User: Which surface of this ankyrin repeat domain-containing protein from Hyphomicrobiales does my 63-residue minibinder cover?

Target: MSDETEARRTPLPPAFIEAVRTGNVGAVKRMIADGYRDFDHPEPETGLSAVHYAAARNAVAILKLMIAAGPCDFTRKDRQGRTPATLAVEVADNPVLGRYLYDQQYRQNPHAQPAGDAASITRKDRRAR

Starting binder: QEEEDEDFLDLMALIMEHKGVKNAKAFAALVKKNPELAKYLANFSPKQQRKFSRFLRKWIASQ

Folding the sequences together gives this model.
Amino acid sequence: MSDETEARRTPLPPAFIEAVRTGNVGAVKRMIADGYRDFDHPEPETGLSAVHYAAARNAVAILKLMIAAGPCDFTRKDRQGRTPATLAVEVADNPVLGRYLYDQQYRQNPHAQPAGDAASITRKDRRAR
Amino acid sequence: QEEEDEDFLDLMALIMEHKGVKNAKAFAALVKKNPELAKYLANFSPKQQRKFSRFLRKWIASQ
Repeated sequence: MSDETEARRTPLPPAFIEAVRTGNVGAVKRMIADGYRDFDHPEPETGLSAVHYAAARNAVAILKLMIAAGPCDFTRKDRQGRTPATLAVEVADNPVLGRYLYDQQYRQNPHAQPAGDAASITRKDRRAR
Repeated sequence: QEEEDEDFLDLMALIMEHKGVKNAKAFAALVKKNPELAKYLANFSPKQQRKFSRFLRKWIASQ
């Protein structure tokens, strides 16, 4: 796709994910203001979405912005089976954030099996959306 | 450390909104049910305690 398409349209998922991955709060705010809402779009190779990256990076300010603009799918697993809650615990080392994200995950899919082994809250299969 | 303090306040805002914390009693109940949060708060310096107390007062007043 040409540069012309990007200049005349809302931001594309790779650009938004890059802004989240690098912690660029200003770019995230700008892209949301420009209409970006596809927060759950997964990278093809990893299955990681902007929500996963915000959790893994402990980027709470970015997470707040996405939640406020919403919706965000907290049940989505990357290709390794990790949810945002899992990443907050295992990568960001922030169990308080992990607990919050798990509670959101459960609210969105209360029928899924809770994470229950020593590997922490690493499970949860999303069945809708 | 200032950025970490701001990130934590943002996180507390998310949690307290989710749980519907409206007063000090509800906040105490939240902390009692969340051991990792209780642990984090217990390690606050006096400066962090003052900053958090101000945040909590503002939160409750806005409810």

Reply: It covers a mostly helical patch running from the target's V60, K64 and I67 across P95, V96 and L97 to Y100, Q104 and R107. Binder helix 1 lies along it, with helix 3 beside P95 and V96. All structures and binding effects here are computed predictions, not measurements. Each trial is compared with the template, the best design so far.

User: The first trial combines D7N, H18S and K19A. Binder D7 grazes target N58, V60 and A61; H18 rests on Y100 and R107 and hydrogen-bonds to Q104 and R107; K19 forms a salt bridge with D103. What happens?

Reply: It ranks far better and becomes the template, carrying all three substitutions forward. N7 hydrogen-bonds to the backbone of target N58 and V60. S18 keeps the histidine's hydrogen-bond partners and adds a backbone hydrogen bond to R107, while A19 gives up the salt bridge. Binder Y40 now meets V96. The small serine may let the helix sit closer, but no substitution can be credited alone.

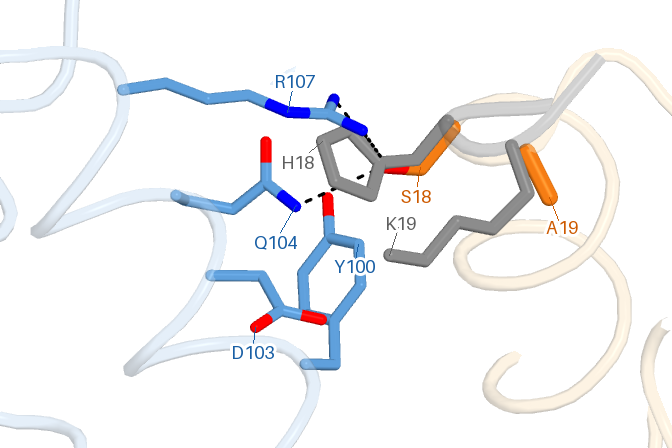
H18S and K19A, with old side chains gray, new ones orange, and target Y100, D103, Q104 and R107 blue. These views use one predicted model apiece and draw its polar contacts as dashes; the text follows the consensus of the predictions, so the two can differ.

User: What about N7H, I15Y and L37I? N7 has those backbone bonds, I15 leans on target Y100, and L37 brushes V96.

Reply: This ranks far worse. Y15 reaches target V96, R99, Y100 and D103, and I37 settles against V96, but H7 loses the backbone bonds. Binder D10 also leaves V60, and Y40 leaves V96, so the larger side chains may shift the fit.

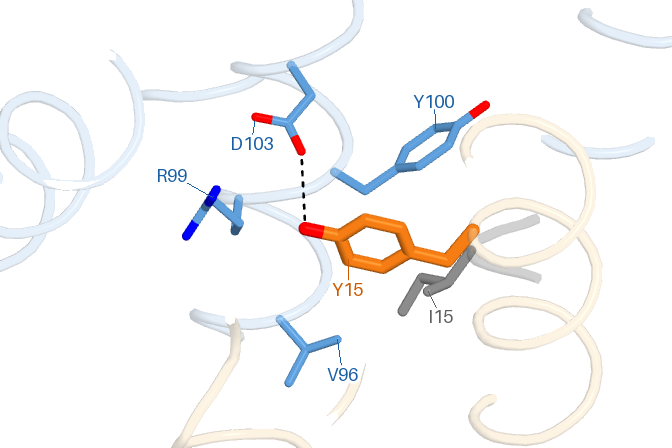
I15Y with target V96, R99, Y100 and D103.

User: And D10W, S18D and E36N? D10 lies against target V60 and A61 and pairs with K64, S18 bonds to Q104 and R107, and E36 touches P95.

Reply: Together they are predicted to be very damaging, and no reliable complex emerges. Replacing the acid beside K64 with a bulky ring is one plausible cause.

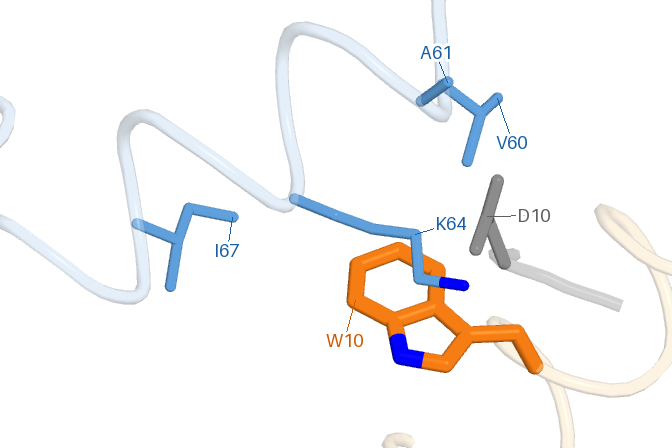
D10W with target V60, A61, K64 and I67.

User: How do L14F, I15Q and Y40W fare? L14 sits among target K64, I67 and Y100, I15 touches Y100, and Y40 touches V96.

Reply: They rank far worse, with the binder's placement uncertain. Larger rings may crowd the interface, and glutamine makes a hydrophobic contact polar; these effects cannot be separated.

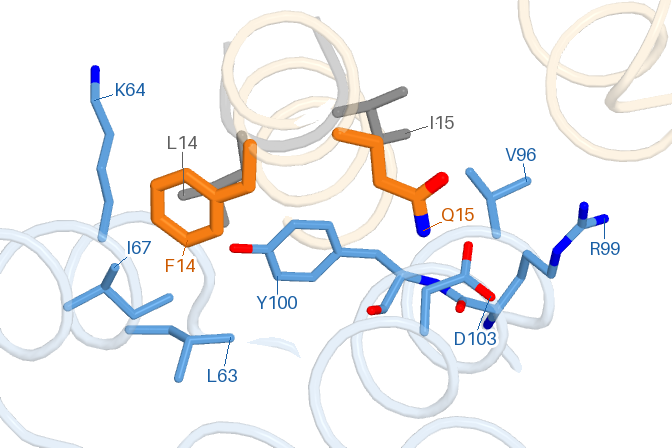
L14F and I15Q overlaid on the template's pose, with target K64, I67, V96 and Y100.

User: Take N7Y, L11V and S18E. N7 and S18 hydrogen-bond at opposite ends of the patch, and L11 contacts target V60, V96 and L97.

Reply: The predicted damage is large, leaving no dependable binding arrangement. Valine is shorter and less suited to helices than leucine, and both polar sites receive bigger side chains, so any of the three could contribute.

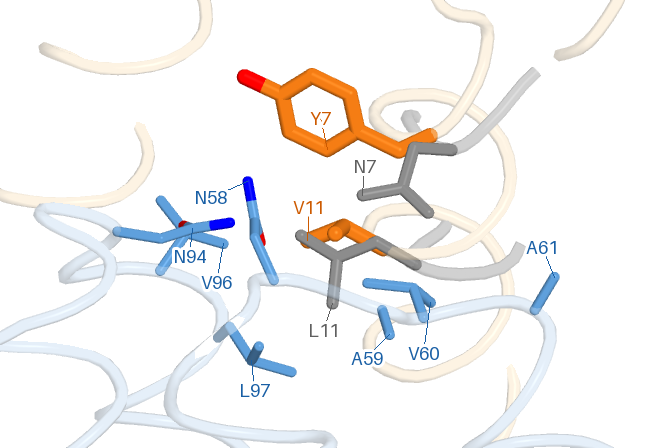
L11V and N7Y with target N58, V60, V96 and L97.

User: What does L14Y do alone, replacing the leucine against target K64, I67 and Y100?

Reply: It ranks far worse, and the binder cannot be placed with confidence. This isolates position 14: a rigid ring with a hydroxyl probably fits poorly where leucine meets nonpolar surfaces, including the lysine's carbon chain.

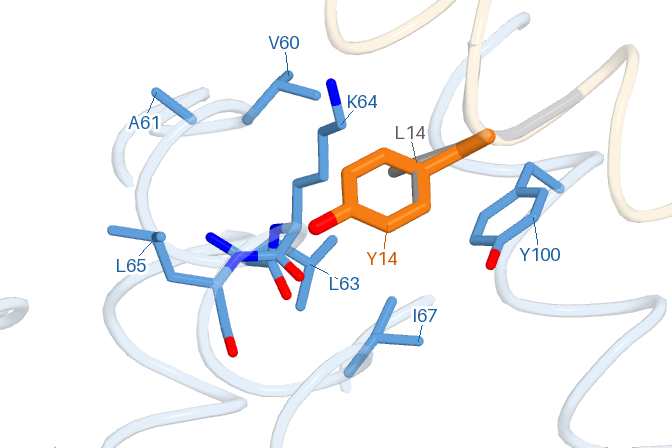
L14Y overlaid on the template's pose, with target K64, I67 and Y100.

User: Suppose L14Y comes with N34G and E36A. Besides the L14 contacts, loop residue N34 skims target R99, and E36 touches P95.

Reply: Again the result ranks far worse, without a trustworthy complex. L14Y suffices for that, so we learn little about its companions beyond their failure to rescue it.

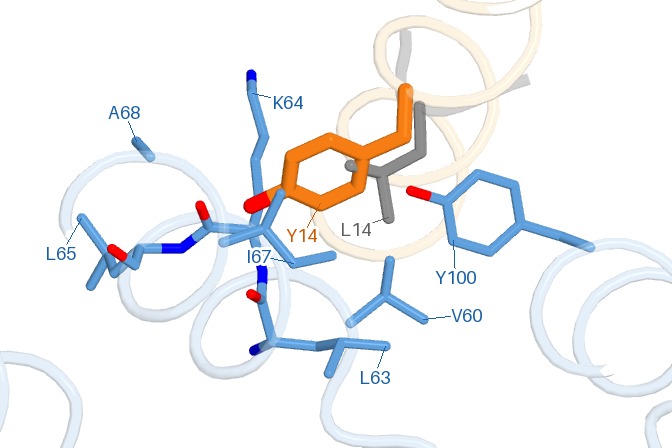
L14Y overlaid on the template's pose, with target L63, K64, I67 and Y100.

User: Next come N7D, A13S and S62A. N7 bonds to the target backbone, A13 grazes K64, and S62 has no lasting contact.

Reply: These are predicted to be tolerated, with little change, and the template stays. D7 loses the backbone bonds, while S13 gains a hydrogen bond to K64. Either these offset each other or N7 matters less than its contacts suggest.

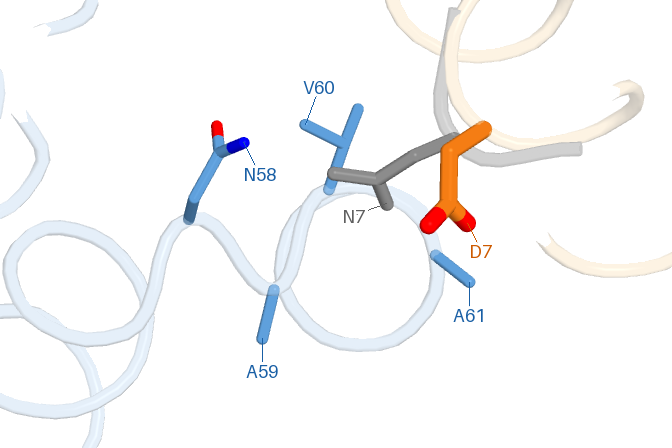
N7D with target N58, A59, V60 and A61.

User: What of L14M, S18T and L37V? L14 touches target K64, I67 and Y100, S18 touches Y100 and bonds to Q104 and R107, and L37 brushes V96.

Reply: The combination ranks far worse. M14 loses I67, and T18 keeps the Q104 bond but merely rests against R107. Binder V37 and E36 meet V96, while Y40 leaves it and D10 leaves V60. Even conservative substitutions seem able to unseat helix 1, though the culprit is unresolved.

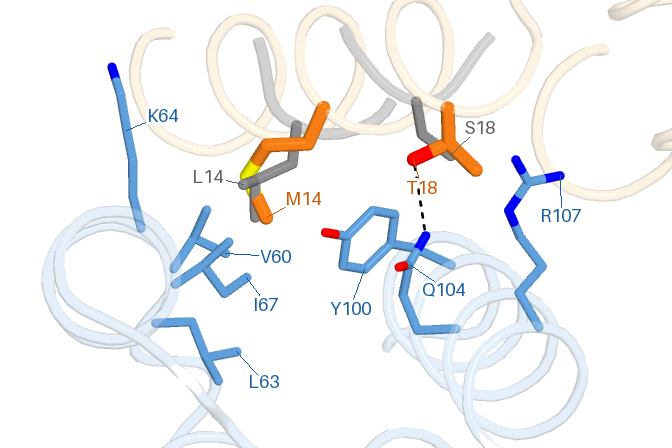
L14M and S18T with target K64, I67, Y100, Q104 and R107.

User: How about Y40M, where the tyrosine lies against target V96?

Reply: Y40M is predicted to be advantageous and joins the template. M40 retains the V96 contact, binder L37 now packs there too, and binder K33 gains a backbone hydrogen bond to R99, although S18 loses touch with Y100. The slimmer, flexible methionine probably lets helix 3 settle more snugly.

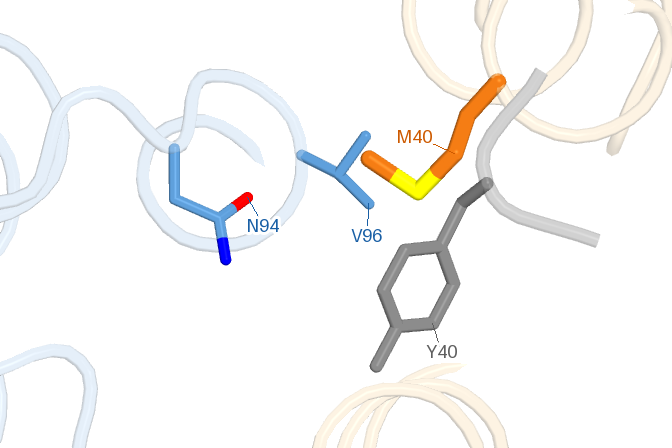
Y40M with target N94 and V96.

User: And E36P, replacing the glutamate that touches target P95?

Reply: It ranks about the same and is not kept. P36 contacts both P95 and V96. Proline is often accommodated near the start of a helix, and the glutamate's charge appears dispensable.

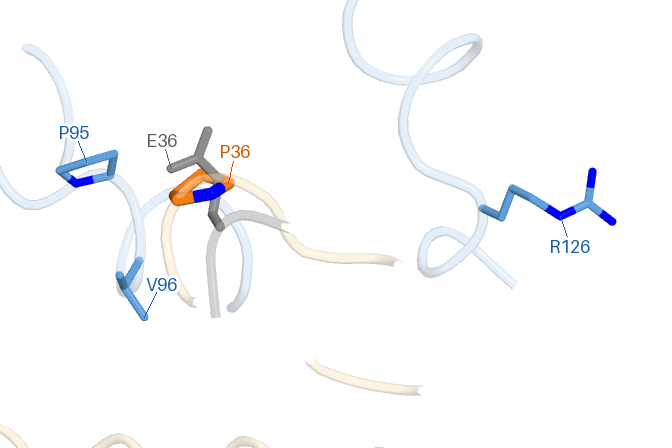
E36P with target P95, V96 and R126.

User: What if A13D and P46K accompany E36P? A13 is marginally in touch with target K64, E36 meets P95, and P46 makes no persistent contact.

Reply: The ranking hardly moves, so the template stands. D13 forms a salt bridge with K64, P36 adds V96, and binder L11 reaches Y100; K46 stays off the target. The contacts do not explain why these additions bring no gain.

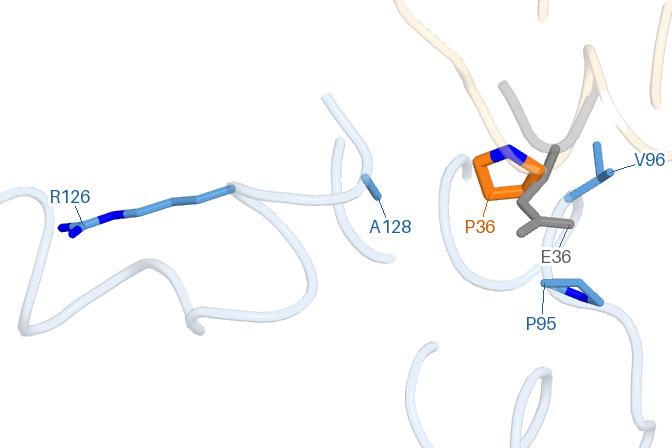
E36P with target P95, V96, R126 and A128.

User: Consider L11F, L14E and K39L. L11 contacts target V60, V96 and L97, L14 contacts K64, I67 and Y100, and K39 has no regular partner.

Reply: This set is predicted to be severely damaging, with no convincing docked structure. Burying a charge at 14 is probably costly despite nearby K64, and phenylalanine may overfill position 11.

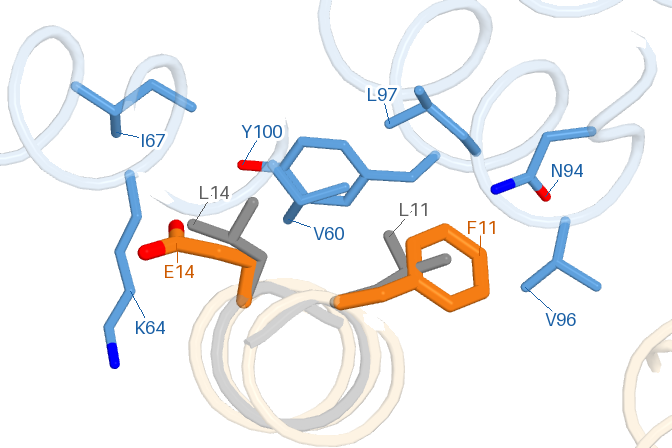
L11F and L14E overlaid on the template's pose, with target V60, K64, I67, V96, L97 and Y100.

User: How does E36P fare with S53K and W59F? E36 touches target P95, while S53 and W59 make no sustained contact.

Reply: All three together are predicted to be tolerated, ranking level with the template, which stays. P36 again meets P95 and V96. The helix 4 replacements remain clear of the target, which probably explains their lack of effect.

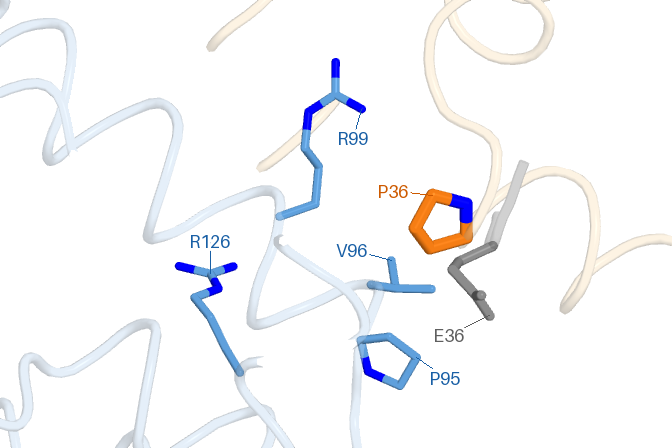
E36P with target P95, V96, R99 and R126.

User: What about L11I, L14M and S18H? The leucines cover the target's hydrophobic patch from V60 to Y100, and S18 bonds to Q104 and R107.

Reply: They rank far worse, and the modelled placement is unreliable. Histidine at 18 sits at the interface in the starting design, so reshaping the leucines may be what disrupts the fit, although restoring it could contribute.

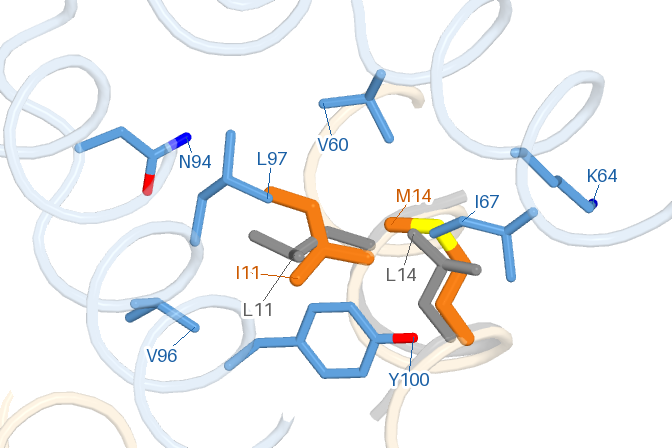
L14M and L11I with target V60, K64, I67, V96, L97 and Y100.

User: And A13D by itself, where alanine just reaches target K64?

Reply: Its rank is essentially unchanged, and it is not carried forward. D13 makes the salt bridge, but binder D10 already pairs with K64, so another acid may add little.

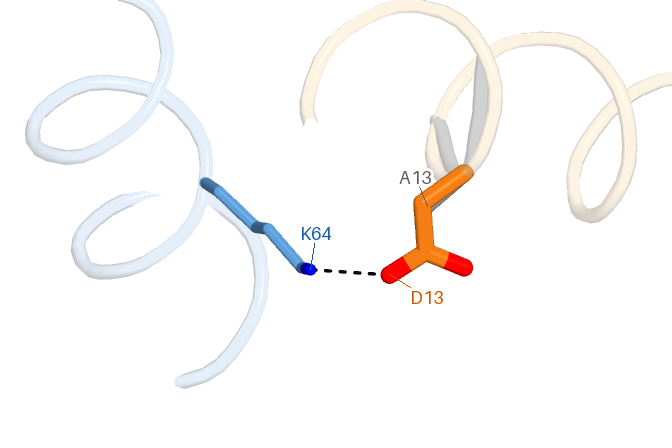
A13D with target K64.

User: What does E3Q do, at a glutamate with no stable target contact?

Reply: It is predicted to be tolerated, with no real difference, and the template remains. Q3 also stays off the target, so this charge seems unimportant.

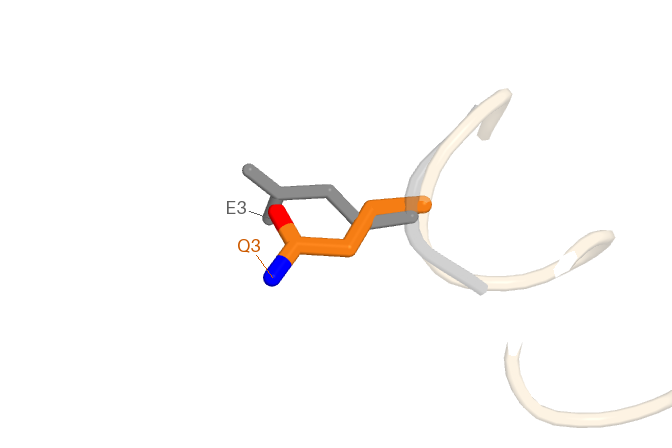
E3Q, with no target residue near enough to draw.

User: Which design is best overall?

Reply: The template carrying D7N, H18S, K19A and Y40M, which ranks far better than the start and has a confidently predicted interface.

Final binder: QEEEDENFLDLMALIMESAGVKNAKAFAALVKKNPELAKMLANFSPKQQRKFSRFLRKWIASQ

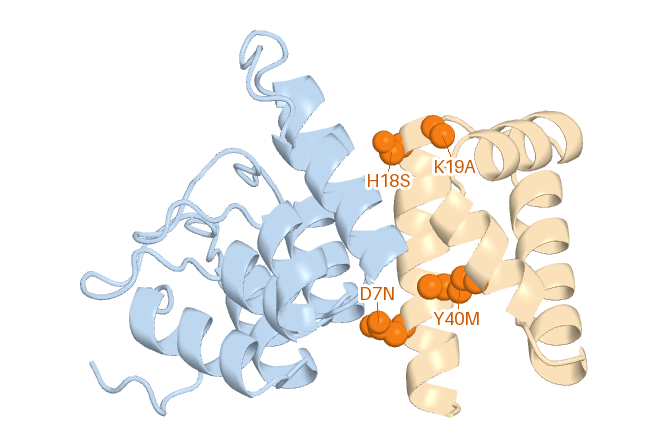
The whole final complex, with the target pale blue, the binder pale orange, and side chains that differ from the start as orange spheres.

User: So what does this target want from a binder?

Reply: The predictions favor a closely fitted hydrophobic center on helix 1: L11 against target V60, V96 and L97, L14 against K64, I67 and Y100, and I15 against Y100. Every variant replacing these ranks far worse, though only L14Y is tested alone.

At the edges, they favor compact polar side chains: D10 pairing with target K64, and S18 bonding to Q104 and R107. N7 reaches the backbone of N58 and V60, but aspartate there is tolerated alongside other substitutions. On helix 3, L37 and M40 cover V96, with flexible methionine preferred over tyrosine, while position 36 accepts glutamate or proline beside P95.

The predictions argue against tyrosine at 14 and, less directly, against charge or altered shape in the hydrophobic center and larger side chains at 7, 10 and 18. An extra salt bridge to K64 and the tested substitutions away from the interface bring no predicted gain.